# Design review: a nanobody against a DUF7253 domain-containing protein

Target, a DUF7253 domain-containing protein from Eubacteriales: MGKWFGKVGYGITKEVEPGVYVPEIVEQEHYGDITTSRRRYQTSSNINDELVLSNTISILANPFMTENYSNIRYVEIIGTKWKVTEIEPQYPRFILTTGGVYNGDTPGTTD

Starting nanobody, numbered sequentially along the chain: QLQLVESGGGLVQPGGSLRLSCEASGFTSDDDADYWYRQAPGKQRELVAFIDPDGETGYADSVKGRFTISRDNAKNTVYLQMNSLRPEDTAIYYCAKLSDPGGRFVFYWGKGTPVTVSS

The two are predicted to dock like this:
Amino acid sequence: MGKWFGKVGYGITKEVEPGVYVPEIVEQEHYGDITTSRRRYQTSSNINDELVLSNTISILANPFMTENYSNIRYVEIIGTKWKVTEIEPQYPRFILTTGGVYNGDTPGTTD
Amino acid sequence: QLQLVESGGGLVQPGGSLRLSCEASGFTSDDDADYWYRQAPGKQRELVAFIDPDGETGYADSVKGRFTISRDNAKNTVYLQMNSLRPEDTAIYYCAKLSDPGGRFVFYWGKGTPVTVSS
């Protein structure tokens, strides 16, 4: 478990003109602790020696996350954005579990 | 009934020091998290430092090594010691407390104390 400071990406719907709503990505910086878990992938019909990395991040709550945690799309860990697959409030923290690499919209994305 | 009051702000020269205090009243639990935020004119409010219920601390990169958060439970007071102050630290400083009344996340805010770092 290690100290973590990083970005969380939220998908927020904004009204850009009267009656016109678009999704935007809002990034916020957060503090927490991170645990990386390794699992041997042993499914079904394929190679069973594949390792799968996942992270659990215990984020100290702040007002923005308390209002918007259901809109979280990704968390950034050492320059890579990871999908958040599970979010559980556990006072005073929110516990986030990552999945695969996030490839969706980001604030720096332009046409 | 529940209240946070900041004090200790003011005008200081670059390189100087200030100690901010946040006195809490009406809070009865020791499992709260305490925070210092700041907001410069025209900017969003940003986290400066926190101290969680277990006493673990964290700092924004811009203040790490210069600012120290501490808590005195006997006085119900949270402090922010600010050393080596820079003009960029000019802002209104707010304390905040996260509490868990009835299993809910509830944030309480002080009214803020202004800090100006200027030659």

All structures and outcomes here were computed rather than measured, and real binding may differ.

## Trial 1: Position 105

The variant with glutamate in place of Phe105 was predicted to be a weaker binder than the starting design, which remained the lead. In CDR3, phenylalanine had rested against the target's Ala61, Pro89, Tyr91, Pro92 and Phe94. The variant could not be placed reliably on the target, but a charged side chain probably suited this largely nonpolar patch poorly.

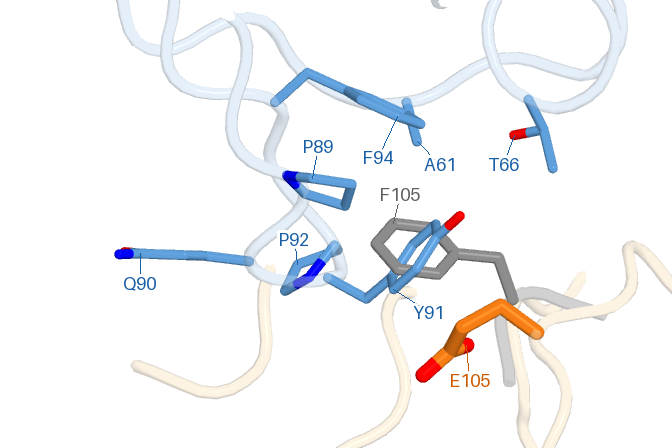
Glutamate (new side chain, orange) is shown in place of Phe105 (old side chain, gray), with target residues in blue, including Ala61, Pro89, Tyr91, Pro92 and Phe94. These views use one predicted model apiece and draw its polar contacts as dashes; the description keeps to bonds found in a majority of the models.

## Trial 2: Positions 50 and 99

With tryptophan in place of Phe50 and asparagine in place of Ser99, predicted binding surpassed that of the current lead, and both changes were carried forward. In CDR2, Trp50 lay against the target's Tyr31 and Leu60, as phenylalanine had. Position 99 in CDR3 only grazed the target's Tyr91 before and after. The broader ring may have covered more nonpolar surface, although neither change was tested alone.

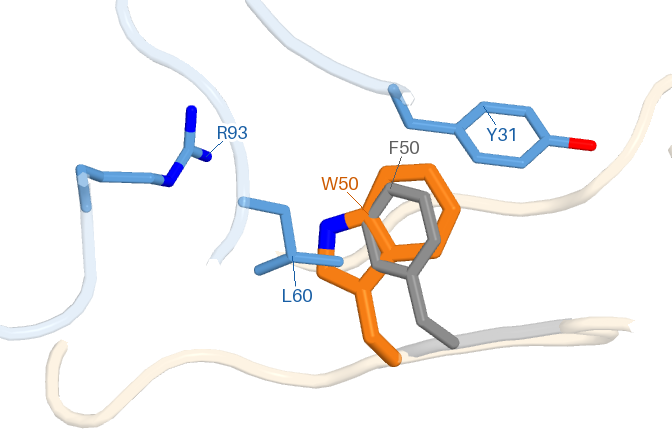
Tryptophan is shown in place of Phe50, beside the target's Tyr31, Leu60 and Arg93.

## Trial 3: Position 105

Modelled against the target, the variant with tyrosine in place of Phe105 showed no appreciable change in affinity and was not kept. The ring occupied much the same patch, now reaching the target's Thr66, and the residue hydrogen-bonded to the target backbone at Gln90, Tyr91 and Arg93. Those bonds may only have repaid the cost of taking a hydroxyl out of water.

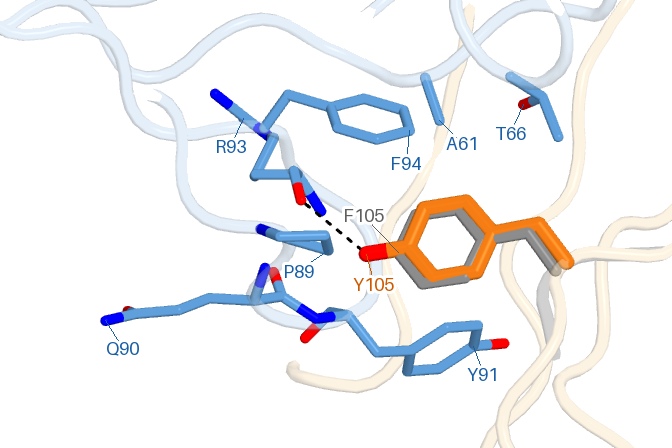
Tyrosine is shown in place of Phe105, among target residues including Thr66, Gln90, Tyr91 and Arg93.

## Trial 4: Position 100

Valine in place of Asp100 seemed to leave predicted affinity intact, and the current lead stood. Both side chains at this CDR3 position leaned on the target's Tyr91, suggesting that the contact neither needed a charge nor profited from being more hydrophobic.

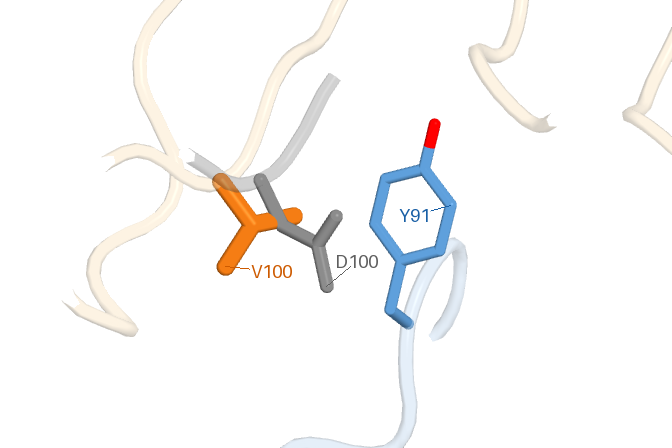
Valine is shown in place of Asp100, next to the target's Tyr91.

## Trial 5: Positions 99 and 105

Serine in place of Asn99, with tryptophan in place of Phe105, gave a better predicted binder, which became the current lead. The restored serine made no consistent target contact, where asparagine had brushed Tyr91. Of phenylalanine's target partners, Trp105 kept only Tyr91.

The binder's Ala33 settled against the target's Pro92. Meanwhile, the target's Tyr91 lost its hydrogen bonds to the backbone of binder residues Asp31 and Leu98, as well as its contact with Asp100. The loops may have seated differently, but the contacts did not explain the gain, and neither change could be credited alone.

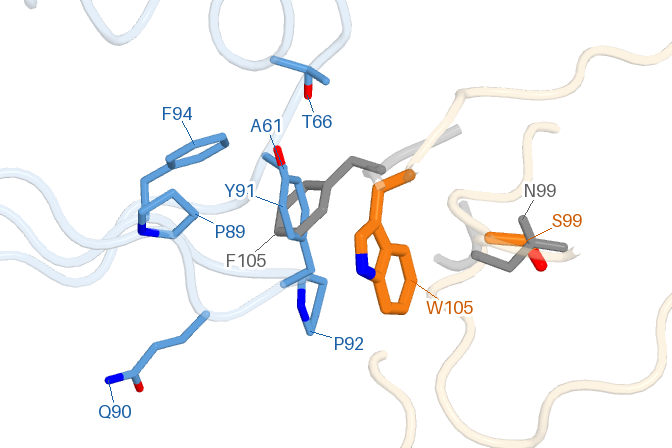
Tryptophan in place of Phe105 and serine in place of Asn99 are shown with target residues including Ala61, Tyr91 and Pro92.

## Trial 6: Positions 33 and 50

The variant with isoleucine in place of the binder's Ala33 and phenylalanine in place of Trp50 was predicted to be a much weaker binder than the current lead and was dropped. Ala33 in CDR1 had touched the target's Pro92, while Trp50 had covered its Tyr31 and Leu60. No dependable model of the new complex emerged, so crowding by isoleucine and poorer coverage by the smaller ring remained only possibilities.

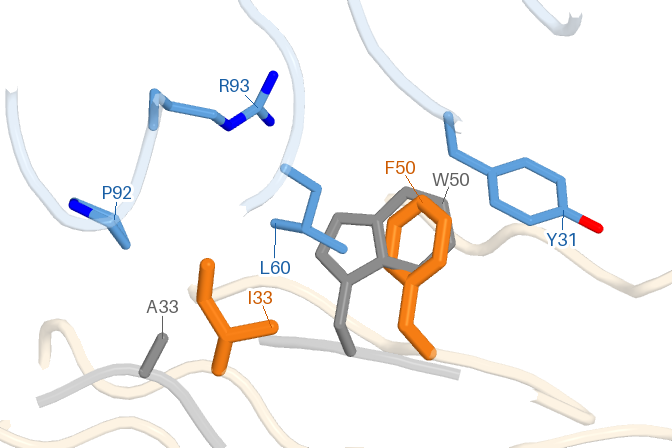
Phenylalanine in place of Trp50 and isoleucine in place of Ala33 are shown with the target's Tyr31, Leu60, Pro92 and Arg93.

## Trial 7: Position 52

With leucine in place of Asp52, predicted binding exceeded that of the current lead, and the change was adopted. This CDR2 aspartate had formed a salt bridge with the target's Arg93 in the starting design, but by now it merely skimmed the target's Pro92. Leucine packed against both Leu60 and Pro92, probably a better match for these nonpolar residues than a carboxylate. The binder's Glu56 also gained a salt bridge with Arg93, although it came close to the target's like-charged Asp33.

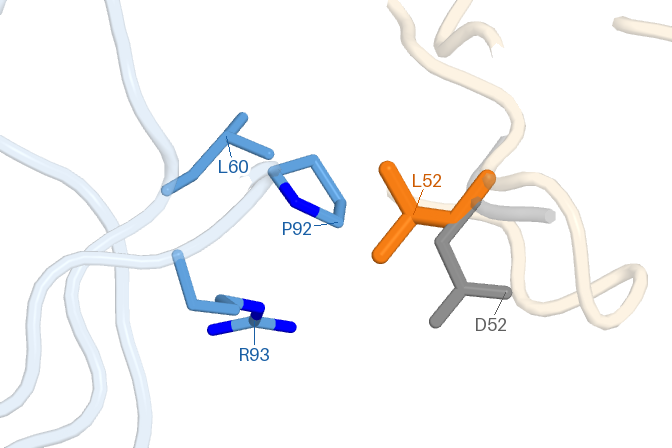
Leucine is shown in place of Asp52, beside the target's Leu60, Pro92 and Arg93.

## Trial 8: Positions 59 and 98

Modelled against the target, the variant with isoleucine in place of Tyr59 and threonine in place of Leu98 showed a large loss in affinity and was set aside. Position 59 in CDR2 gave up only a marginal contact with the target's Tyr31. In CDR3, Leu98 had packed against the target's Tyr91 and Pro92, whereas threonine hydrogen-bonded to Tyr91 instead.

Tyr91 also gained backbone hydrogen bonds with the binder's Asp31 and Ala33, and a contact with its Asp100. These additions may have been poor compensation for leucine's hydrophobic packing, though an effect of Ile59 could not be excluded.

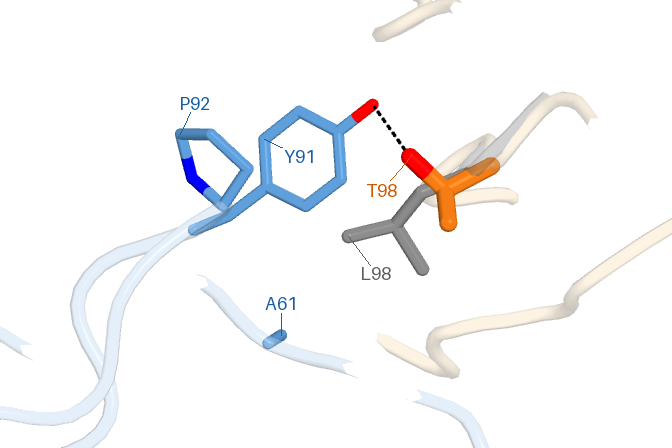
Threonine is shown in place of Leu98, near the target's Ala61, Tyr91 and Pro92.

## Trial 9: Positions 98 and 107

Tyrosine in place of Leu98, with leucine in place of Phe107, gave a far worse predicted binder, and neither was retained. Leu98 had sat against the target's Tyr91 and Pro92, and Phe107, also in CDR3, against its Ala61, Asn62 and Pro63. The variant's placement was too uncertain to assign contacts. Tyrosine may have been too bulky, or leucine a poor substitute for a flat ring.

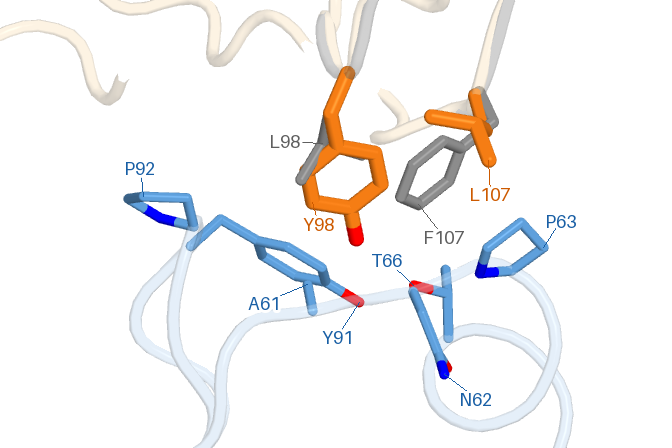
Tyrosine in place of Leu98 and leucine in place of Phe107 are overlaid on the earlier design's pose, with target residues including Ala61, Pro63, Tyr91 and Pro92.

## Trial 10: Positions 52 and 107

The variant with threonine in place of Leu52 and histidine in place of Phe107 was computed to be a weaker binder than the current lead, which stood. The shorter threonine still reached the target's Pro92 but no longer its Leu60. Histidine preserved phenylalanine's contacts with the target's Ala61, Asn62 and Pro63, though with a more polar ring. Either reduction in nonpolar contact could have contributed.

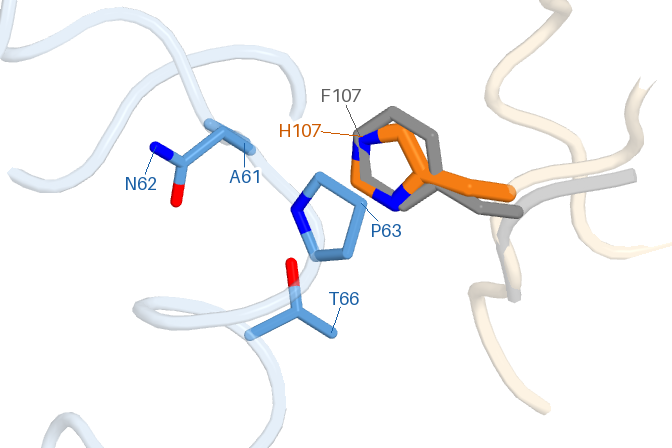
Histidine is shown in place of Phe107, with the target's Ala61, Asn62, Pro63 and Thr66.

## Trial 11: Position 56

With arginine in place of Glu56, predicted binding trailed that of the current lead, so glutamate stayed. This CDR2 residue had formed salt bridges with the target's Lys3 and Arg93 while lying near its Asp33. Arginine lost the bridges and brought a positive charge close to Arg93, and the binder's Leu52 came off the target's Leu60. The site apparently preferred a negative partner despite the nearby aspartate.

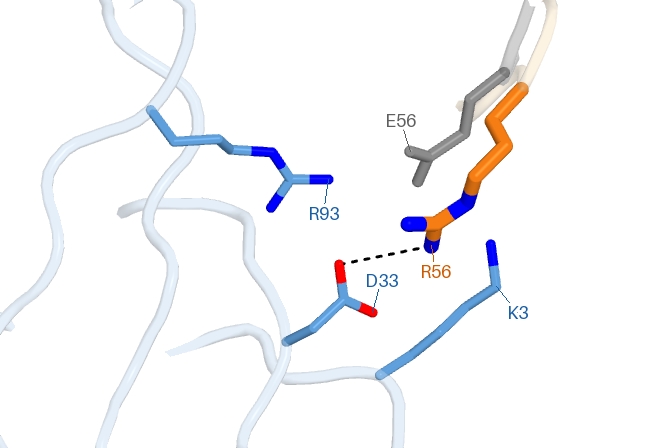
Arginine is shown in place of Glu56, near the target's Lys3, Asp33 and Arg93.

## Trial 12: Positions 33 and 50

Modelled against the target, the variant with threonine in place of the binder's Ala33 and phenylalanine in place of Trp50 showed a steep loss in affinity and was discarded. Alanine had packed against the target's Pro92, but threonine only grazed it and Leu60. Phe50 held the target's Leu60 but lost Tyr31, and the binder's Leu52 parted from both Leu60 and Pro92. As in trial 6, a branched residue at 33 accompanied the smaller ring, so either could have disturbed this cluster.

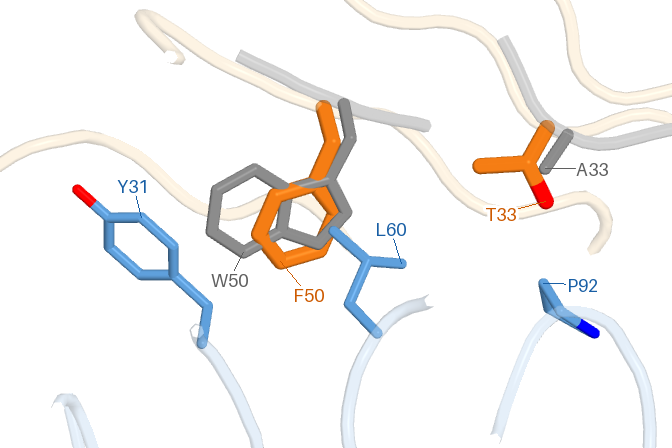
Phenylalanine in place of Trp50 and threonine in place of Ala33 are shown with the target's Tyr31, Leu60 and Pro92.

## Trial 13: Positions 105 and 107

Serine in place of Trp105 and tyrosine in place of Phe107 together seemed to diminish predicted affinity sharply, and the current lead was kept. The original rings had covered the target's Tyr91 and its Ala61 to Pro63 stretch, respectively. No trustworthy binding geometry was obtained for the variant. Serine was plausibly too small to replace tryptophan's packing, but the added hydroxyl at 107 may also have interfered.

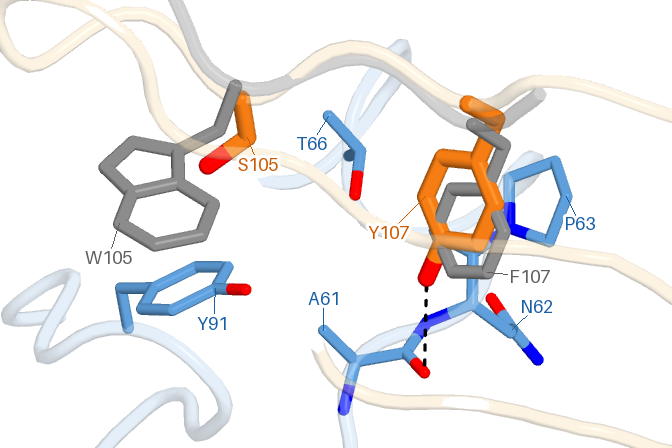
Tyrosine in place of Phe107 and serine in place of Trp105 are shown with the target's Ala61, Asn62, Pro63, Thr66 and Tyr91.

## Trial 14: Position 59

Phenylalanine in place of Tyr59 brought essentially no change in predicted binding and was not carried forward. Both rings made only glancing contact with the target's Tyr31, so the hydroxyl appeared to matter little at this edge of the interface.

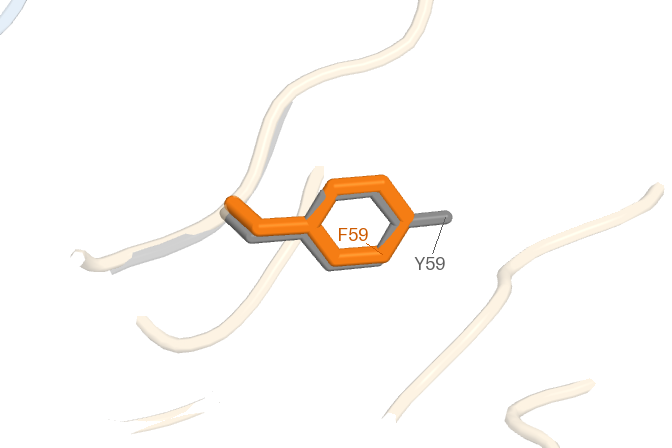
Phenylalanine is shown in place of Tyr59, with no target residue near enough to be drawn.

## Trial 15: Positions 33 and 52

The variant with proline in place of the binder's Ala33 and valine in place of Leu52 was predicted to be a far weaker binder than the current lead and was dropped. Both positions still met the target's Pro92, but valine, like threonine earlier, fell short of its Leu60. That gap may have been costly, and proline may have strained CDR1, but the two effects were not separated.

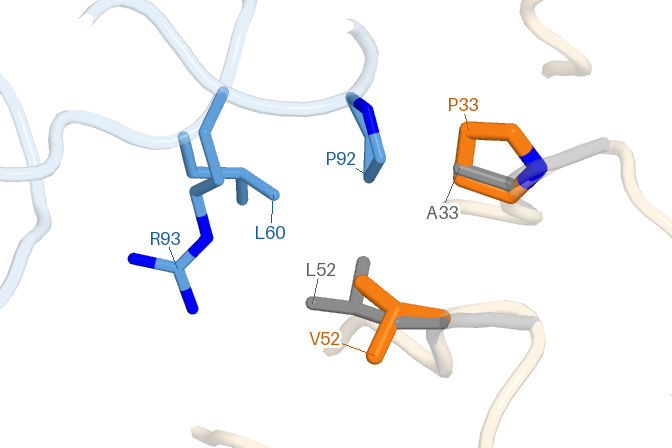
Valine in place of Leu52 and proline in place of Ala33 are shown with the target's Leu60, Pro92 and Arg93.

## Trial 16: Positions 105 and 107

With tyrosine in place of Trp105 and histidine in place of Phe107, predicted binding fell far behind that of the current lead, which was retained. Each ring kept its target partners: Tyr91 for position 105, and Ala61, Asn62 and Pro63 for position 107. However, the binder's Leu52 and Leu98 lost contact with the target's Leu60 and Tyr91, respectively. The smaller, more polar rings may together have loosened the wider fit.

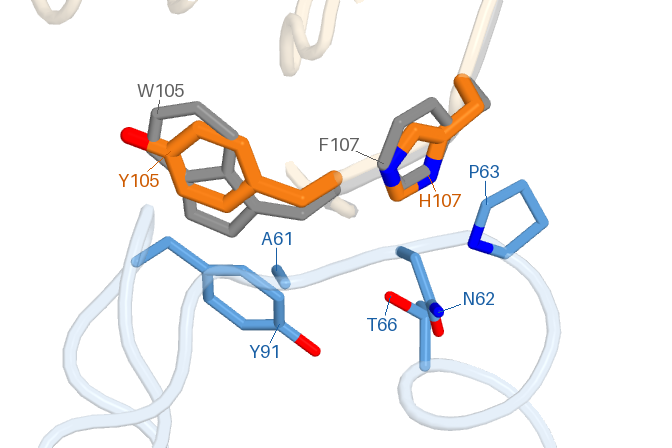
Histidine in place of Phe107 and tyrosine in place of Trp105 are shown with the target's Ala61, Asn62, Pro63, Thr66 and Tyr91.

## Trial 17: Positions 52 and 107

Modelled against the target, the variant with isoleucine in place of Leu52 and serine in place of Phe107 showed a large loss in affinity and was not adopted. On the target, isoleucine kept Pro92 but missed Leu60, while serine kept only Pro63. The binder's Ala33 and Leu98 also lost their packing against Pro92.

In exchange, the binder's Tyr37 and Ala33 backbone hydrogen-bonded to the target's Asn62 and Tyr91, respectively. Its Tyr35 packed against the target's Ala61, and its Glu56 no longer lay near the target's Asp33. As in trial 8, new hydrogen bonds apparently did not offset lost nonpolar packing.

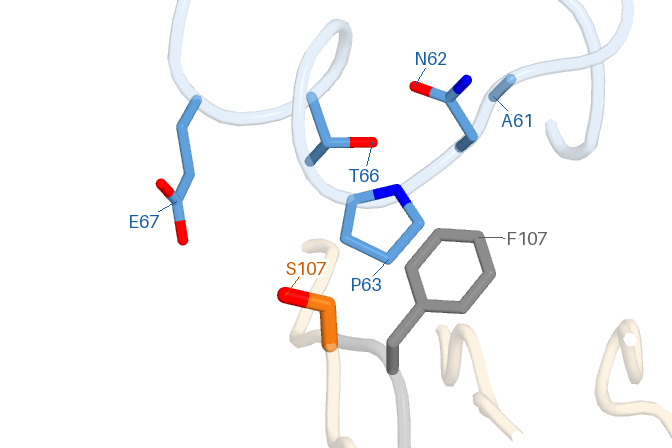
Serine is shown in place of Phe107, with the target's Ala61, Asn62, Pro63, Thr66 and Glu67.

## The final design and what the predictions favored

The best design came from trial 7 and was predicted to bind far better than the start. It carried tryptophan in place of Phe50, leucine in place of Asp52 and tryptophan in place of Phe105.

Final sequence: QLQLVESGGGLVQPGGSLRLSCEASGFTSDDDADYWYRQAPGKQRELVAWILPDGETGYADSVKGRFTISRDNAKNTVYLQMNSLRPEDTAIYYCAKLSDPGGRWVFYWGKGTPVTVSS

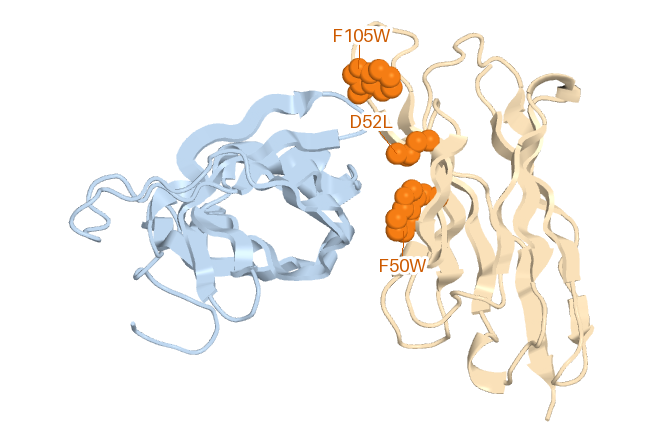
The final complex is shown with the target in pale blue, the binder in pale orange and side chains that differ from the start as orange spheres.

The predictions favored a largely hydrophobic binding face. Trp50 covered the target's Tyr31 and Leu60, Leu52 spanned its Leu60 and Pro92, and the small Ala33 fitted against Pro92. In CDR3, aliphatic Leu98 and aromatic Trp105 met the target's Tyr91, while the nonpolar ring of Phe107 lay along its Ala61 to Pro63. An acidic residue was preferred at binder position 56, facing the target's Lys3 and Arg93. The binder's Tyr35, Leu47, Pro53 and Trp109 also made contacts but were never varied, and positions 59 and 100 tolerated phenylalanine and valine, respectively.

Single changes argued against glutamate at 105 and arginine at 56. Less certainly, because the changes came in pairs, the predictions disfavored enlarging Ala33, putting a beta-branched residue at 52, shrinking either interface tryptophan at 50 or 105, and replacing Leu98 or Phe107. Overall, they favored preserving close nonpolar packing over trading it for hydrogen bonds.